# Reading an antibody interface on a helix-turn-helix protein, mutation by mutation

The target is a helix-turn-helix domain-containing protein from Flavobacteriales.

Target sequence: MPKKIQIVINEDLDFLEKLLAKTSGSLKKDRVKTLILIKKGKYVYYSDIAKKLGRTEKTVRVWVQDYLKKGISEMLCVRSGGNNTNTI

Starting antibody Fv, HC then LC, numbered sequentially along each chain: VH: QVQLLQSGAELVRPGASVTLSCKASGYTFADYRMHWVKQTPVRGLDWIGAFILLRNERASNQKVKGRAILTADKSSSTAYMELRSLTSEDSAVYYCTRTSMYILILVWGTGTTVTVSS VL: DVLMTQTPLSLPVSLGGQASISCRSSQSLVNFDGENDLEWYLQKPGQSPKLLIYKGSNRYSGVPDRFSGSGSGTDFTLKISRVETEDLGVYYCFQDKTDQLTFGGGTKLEIK

Every complex described here is a computational model, and every binding outcome is a prediction derived from those models, not a measurement.

## 1. LC, D to I at position 37

Shown here was the starting design, which serves as the parent, carrying D to I at LC position 37, a mutant predicted to bind the target far worse than that parent. The parent was kept.

LC D37 sits in CDR-L1. In the parent it formed salt bridges with two target lysines, K40 at the end of a helix and K42 in the loop that follows. Isoleucine has no charge to offer either one, and the model could not place the mutant's side chain reliably. The likely reason for the drop is the lost charge pairing: a greasy side chain is a poor substitute for an acid between two lysines.

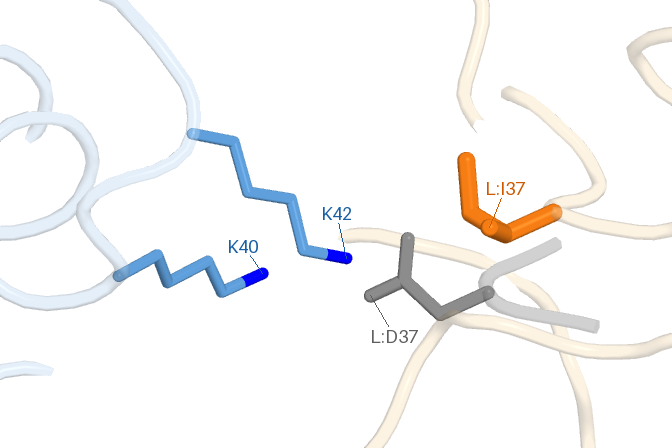
Close-up of LC D37I, with the old side chain in gray, the new one in orange and target residues K40 and K42 in blue. These views use one predicted model apiece and draw its polar contacts as dashes; some don't hold up in repeat predictions, and the text doesn't count them.

## 2. LC, K to D at position 97

Carrying K to D at LC position 97, the binder was predicted to bind far worse than the parent, so this mutation was dropped too.

LC K97 is in CDR-L3, where it made a salt bridge with target E17, an acid on one of the helices. The mutation swapped a base for an acid, leaving two negative charges where there had been an attractive pair. No dependable placement came out of the modeling for D97, so its new surroundings can't be described. Charge repulsion with E17 is the simplest inference. Although this target is rich in lysine, an acid isn't welcome everywhere on it.

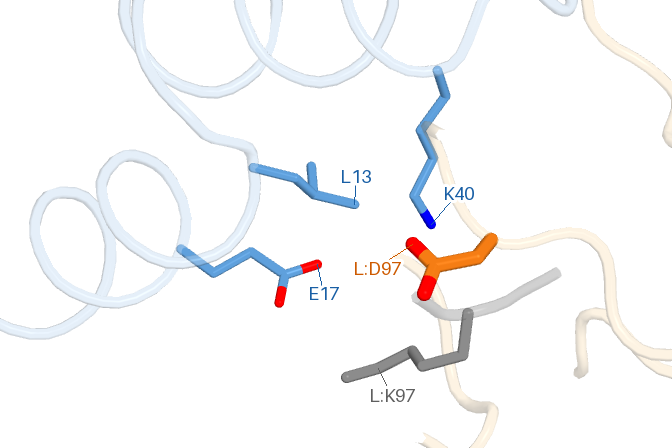
Close-up of LC K97D, laid onto the earlier design's pose, with target residues L13, E17 and K40.

## 3. HC, T to Y at position 99

Engineered into the parent, T to Y at HC position 99 was predicted to loosen binding to the target, by a clear margin though not a drastic one. The parent stayed as it was.

HC T99 is in CDR-H3 and rested against target K42. Tyrosine still touched K42, and HC L104 picked up contacts with K42 and Y43 on the target. In exchange, HC Y102 lost its packing against target D48. So the mutant gained contacts and was still expected to bind less well. Perhaps the bulky ring disturbed the rest of the loop, but the contacts alone don't settle it.

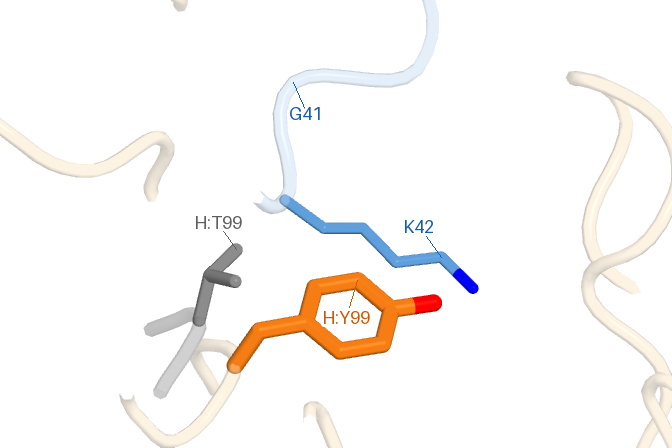
Close-up of HC T99Y, with target residues G41 and K42.

## 4. HC, T to E at position 99

Against the parent, T to E at HC position 99 likely lost on binding, again by a clear margin in the predictions. The parent carried on unchanged.

This was the same CDR-H3 threonine, in contact with target K42. On paper, glutamate next to a lysine looks attractive, since opposite charges could pair. The model, however, gave no trustworthy position for E99, so there is no sign that such a pair formed. Tyrosine and glutamate differ in chemistry, but both are larger than threonine, so one inference that fits both mutants is that this spot has little room to spare.

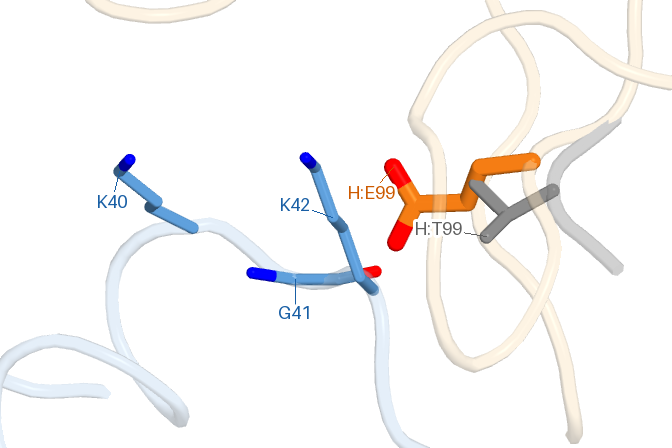
Close-up of HC T99E, laid onto the earlier design's pose, with target residues K40, G41 and K42.

## 5. HC, L to V at position 54

Applied to the parent, L to V at HC position 54 was predicted to be roughly neutral for binding. With nothing gained, the parent was retained.

HC L54 is in CDR-H2 and leaned against target Q6, in a loop near the start of the target chain. Valine, one carbon shorter, kept that same contact. Both side chains are hydrophobic and similar in size, which probably explains why the swap made so little difference.

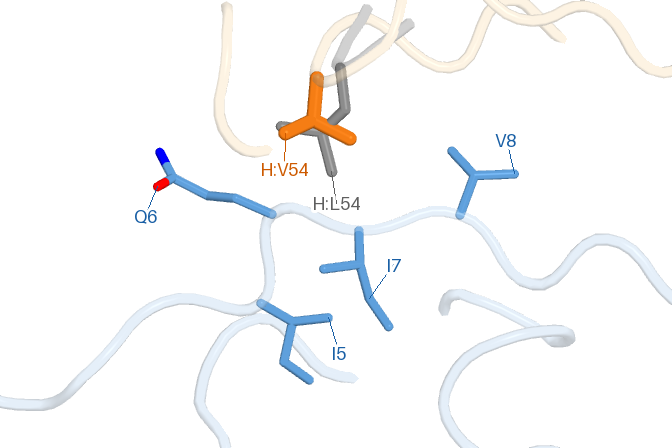
Close-up of HC L54V, with target residues I5, Q6, I7 and V8.

## 6. HC, Y to D at position 102

Y to D at HC position 102, within the binding region, was predicted to favor binding to the target. This mutant was better than the parent and became the new parent.

HC Y102 in CDR-H3 had packed against target Y43 and D48 and hydrogen-bonded to D48. Aspartate gave all of that up and made no lasting contact of its own. The gains appeared in CDR-H2: HC I52 now met target G41, and the side chain of HC R55 hydrogen-bonded to the backbone of target I5 and Y43. A possible reading is that removing a large ring let the neighboring loop settle closer, but the contacts show only that the two changes came together.

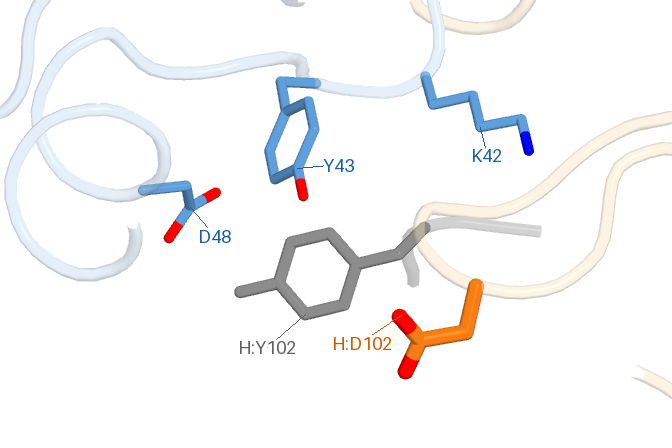
Close-up of HC Y102D, with target residues K42, Y43 and D48.

## 7. HC, L to A at position 104

Shown here was the new parent carrying L to A at HC position 104, which was predicted to outperform it in binding the target. The alanine was carried forward alongside D102.

HC L104, also in CDR-H3, had packed against target K42. Alanine is much smaller and only grazed that lysine. Meanwhile, the light chain picked up contacts: the backbone of LC D96 hydrogen-bonded to target K40, and LC K97 formed its salt bridge with target E17, which had been absent from the immediate parent. Trimming the leucine may have made room for the light chain to sit better, though that is an inference from the model.

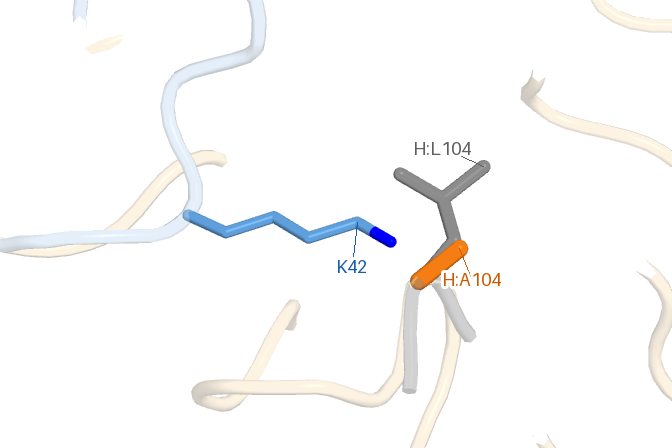
Close-up of HC L104A, with target residue K42.

## 8. LC, K to R at position 97

Carrying K to R at LC position 97, the binder was predicted to bind about as well as the parent. The lysine was kept.

This is the CDR-L3 position where aspartate had fared so badly. Arginine, like lysine, is long and positively charged, and it kept the salt bridge with target E17. Set beside the aspartate mutant, this result suggests that the positive charge matters more here than which basic residue supplies it.

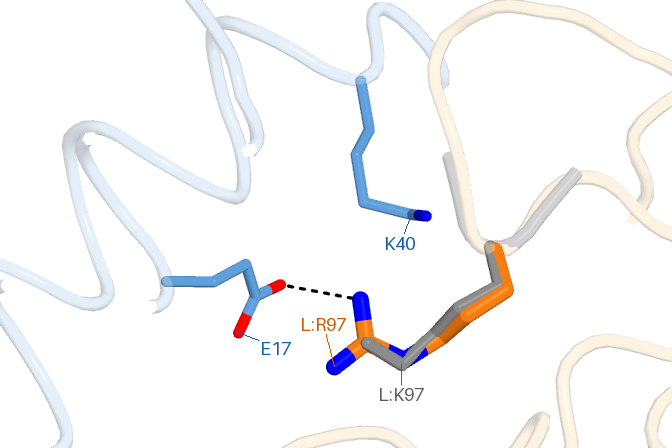
Close-up of LC K97R, with target residues E17 and K40.

## 9. HC, R to E at position 33

Engineered into the parent, R to E at HC position 33 was predicted to loosen binding to the target severely. The parent was left alone.

HC R33 is in CDR-H1, and its side chain had hydrogen-bonded to the backbone of target K39 and K40. Glutamate lost both bonds and packed against target G41 instead. The neighbors shifted as well. HC D31 and L54 lost their packing against target K4, and I52 came away from G41, while L54 gained V44 and R55 gained I7. Those new contacts evidently weren't expected to compensate. The likeliest cause is the reversal of charge, which cost the arginine its bonds and came with a rearranged heavy-chain surface.

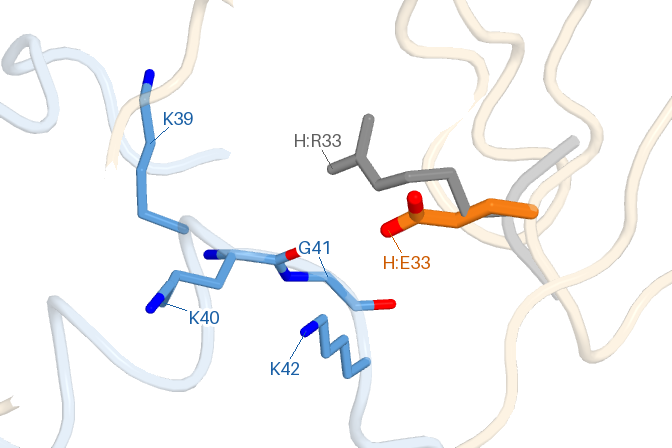
Close-up of HC R33E, with target residues K39, K40, G41 and K42.

## 10. LC, N to M at position 31

Against the parent, N to M at LC position 31 likely won on binding, with a clear predicted gain. It became the new parent, adding M31 to the two heavy-chain mutations.

LC N31 is in CDR-L1 and had made only marginal contact with target E17 and K40. Methionine packed firmly against K40, and nearby LC D37 gained a salt bridge with target K42. A plausible reason is that methionine's longer, nonpolar side chain can lie along the carbon chain of a lysine, which a short polar asparagine does poorly.

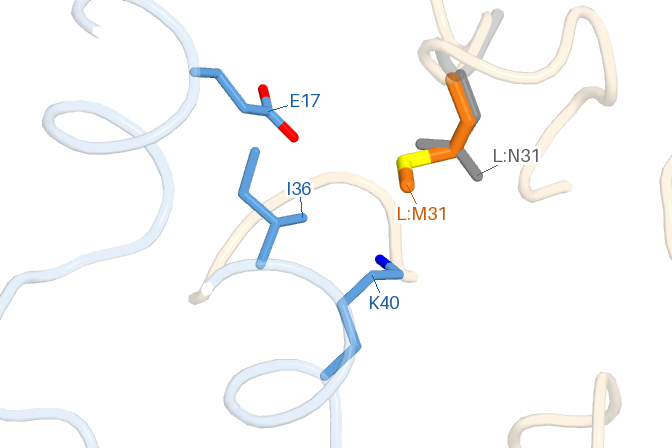
Close-up of LC N31M, with target residues E17, I36 and K40.

## 11. HC, N to G at position 56

Applied to the parent, N to G at HC position 56 was predicted to be close to neutral for binding. The asparagine stayed.

HC N56 is in CDR-H2, at the fringe of the interface, with no more than a faint contact with target V8. Glycine, which has no side chain beyond a hydrogen, kept the same faint contact. Since the asparagine side chain was doing little, removing it probably cost little.

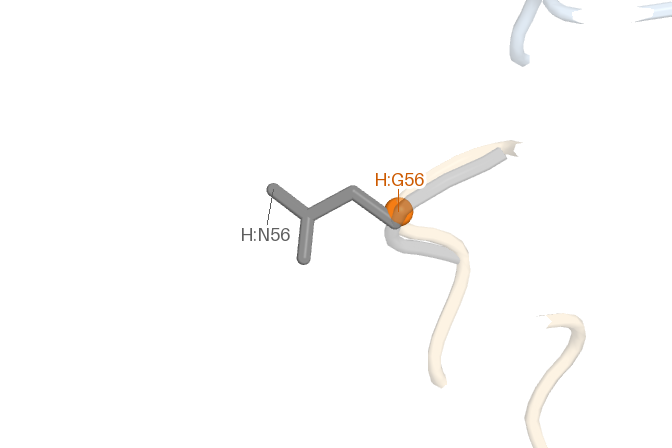
Close-up of HC N56G, where no target residue is close enough to be drawn.

## 12. HC, E to D at position 57

E to D at HC position 57, within the binding region, was predicted to have a neutral influence on binding to the target. The parent was unchanged.

HC E57, in CDR-H2, packed against target V8, and the shorter aspartate did the same. Elsewhere, HC R33 lost its hydrogen bond to the backbone of target K39, without a noticeable predicted penalty. The two acids share a charge and differ by one carbon, which fits the flat result.

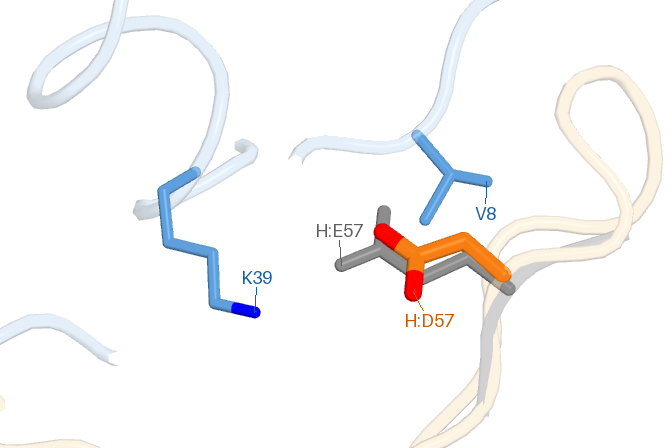
Close-up of HC E57D, with target residues V8 and K39.

## 13. HC, I to L at position 52

Shown here was the parent carrying I to L at HC position 52, a mutant predicted to match it in binding the target. The isoleucine was kept.

HC I52, in CDR-H2, packed against target G41, and leucine made only a slight contact there. Three other interactions also vanished from the model: HC R33 to the backbone of target K39, HC D102 to target Y43, and LC D37 to target K42. On that tally a loss would have been a fair guess, and the contacts don't explain why none was predicted. The two side chains are at least close in size and greasiness.

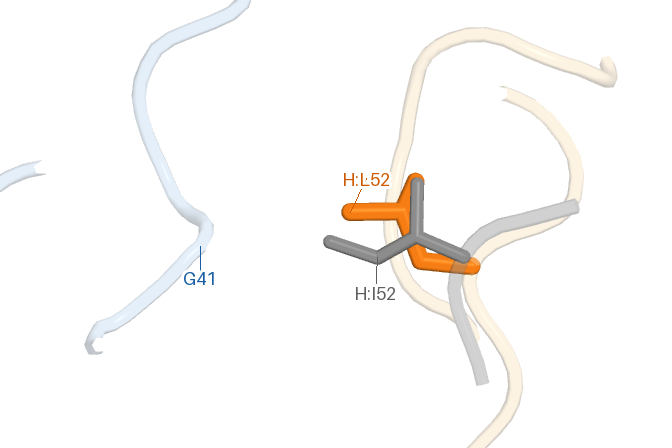
Close-up of HC I52L, with target residue G41.

## 14. LC, M to L at position 31

Carrying M to L at LC position 31, the binder was predicted to bind about as well as the parent, so the methionine remained.

Leucine kept the packing against target K40. LC D99 gained a contact with target D12, and HC R33 again lost its bond to the backbone of K39. Both hydrophobic residues were predicted to serve equally well in this part of CDR-L1, which suggests that nonpolar bulk counts for more here than the exact shape.

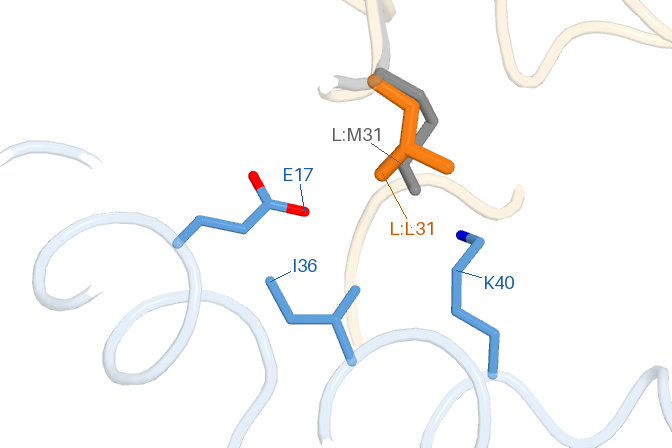
Close-up of LC M31L, with target residues E17, I36 and K40.

## 15. LC, F to T at position 32

Engineered into the parent, F to T at LC position 32 was predicted to loosen binding to the target by a large margin. The parent stood.

LC F32, in CDR-L1, packed against target L20, K33, I36 and L37, a mostly hydrophobic patch formed by helices. Threonine is small and partly polar, and the model could not position it with any certainty. The probable reason is the loss of a large aromatic surface that had covered several target residues at once.

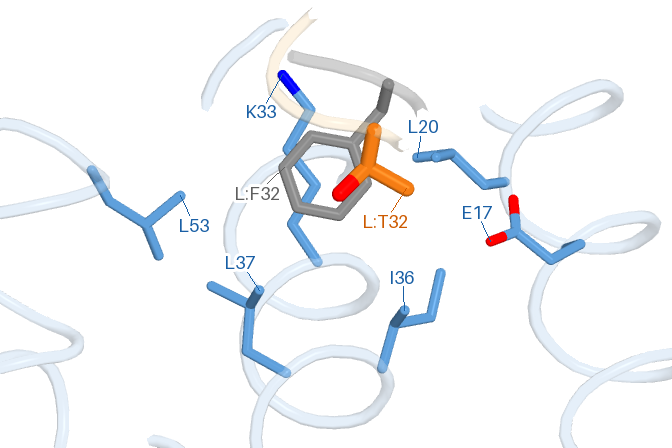
Close-up of LC F32T, with target residues E17, L20, K33, I36, L37 and L53.

## Where the design ended up

The best design overall was therefore the parent from mutant 10, with HC D102, HC A104 and LC M31. It was predicted to bind far better than the starting antibody.

Final design, HC then LC: VH: QVQLLQSGAELVRPGASVTLSCKASGYTFADYRMHWVKQTPVRGLDWIGAFILLRNERASNQKVKGRAILTADKSSSTAYMELRSLTSEDSAVYYCTRTSMDIAILVWGTGTTVTVSS VL: DVLMTQTPLSLPVSLGGQASISCRSSQSLVMFDGENDLEWYLQKPGQSPKLLIYKGSNRYSGVPDRFSGSGSGTDFTLKISRVETEDLGVYYCFQDKTDQLTFGGGTKLEIK

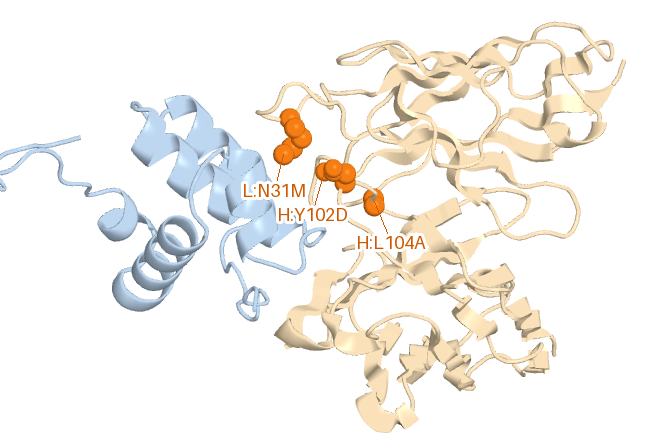
The whole final complex, with the target in pale blue, the binder in pale orange and the side chains that differ from the start as orange spheres.

## What this target wants from a binder

The predictions favor matching charge residue by residue. Target K40 and K42 want an acid at LC 37, where isoleucine did badly. Target E17 wants a base at LC 97: lysine and arginine were equivalent, and aspartate was strongly disfavored. LC D33 and HC D31 also make salt bridges in the final model, with target K52 and K4, but neither was tested.

The helix patch around target L20, I36 and L37 wants a large aromatic at LC 32; threonine was a poor replacement. Beside it, LC 31 favors a nonpolar side chain that can cover K40, either methionine or leucine.

On the heavy chain, the predictions favor keeping arginine at 33 and avoiding glutamate there. Its bond to K39 alone seems dispensable, since several neutral mutants lost it. They also favor threonine at 99, where both larger residues scored as losses. Aspartate at 102 and alanine at 104 were each favored, though the alanine was tried only with D102 present, and the reasons for both remain tentative. HC 52, 54, 56 and 57 tolerated the mild swaps tried, so they look like poor places to seek large gains with similar changes.

Above all, the predictions argue against reversing a charge that already has a partner. They also give no support for assuming that an acid near a lysine, or a longer list of contacts, will improve the predicted binding.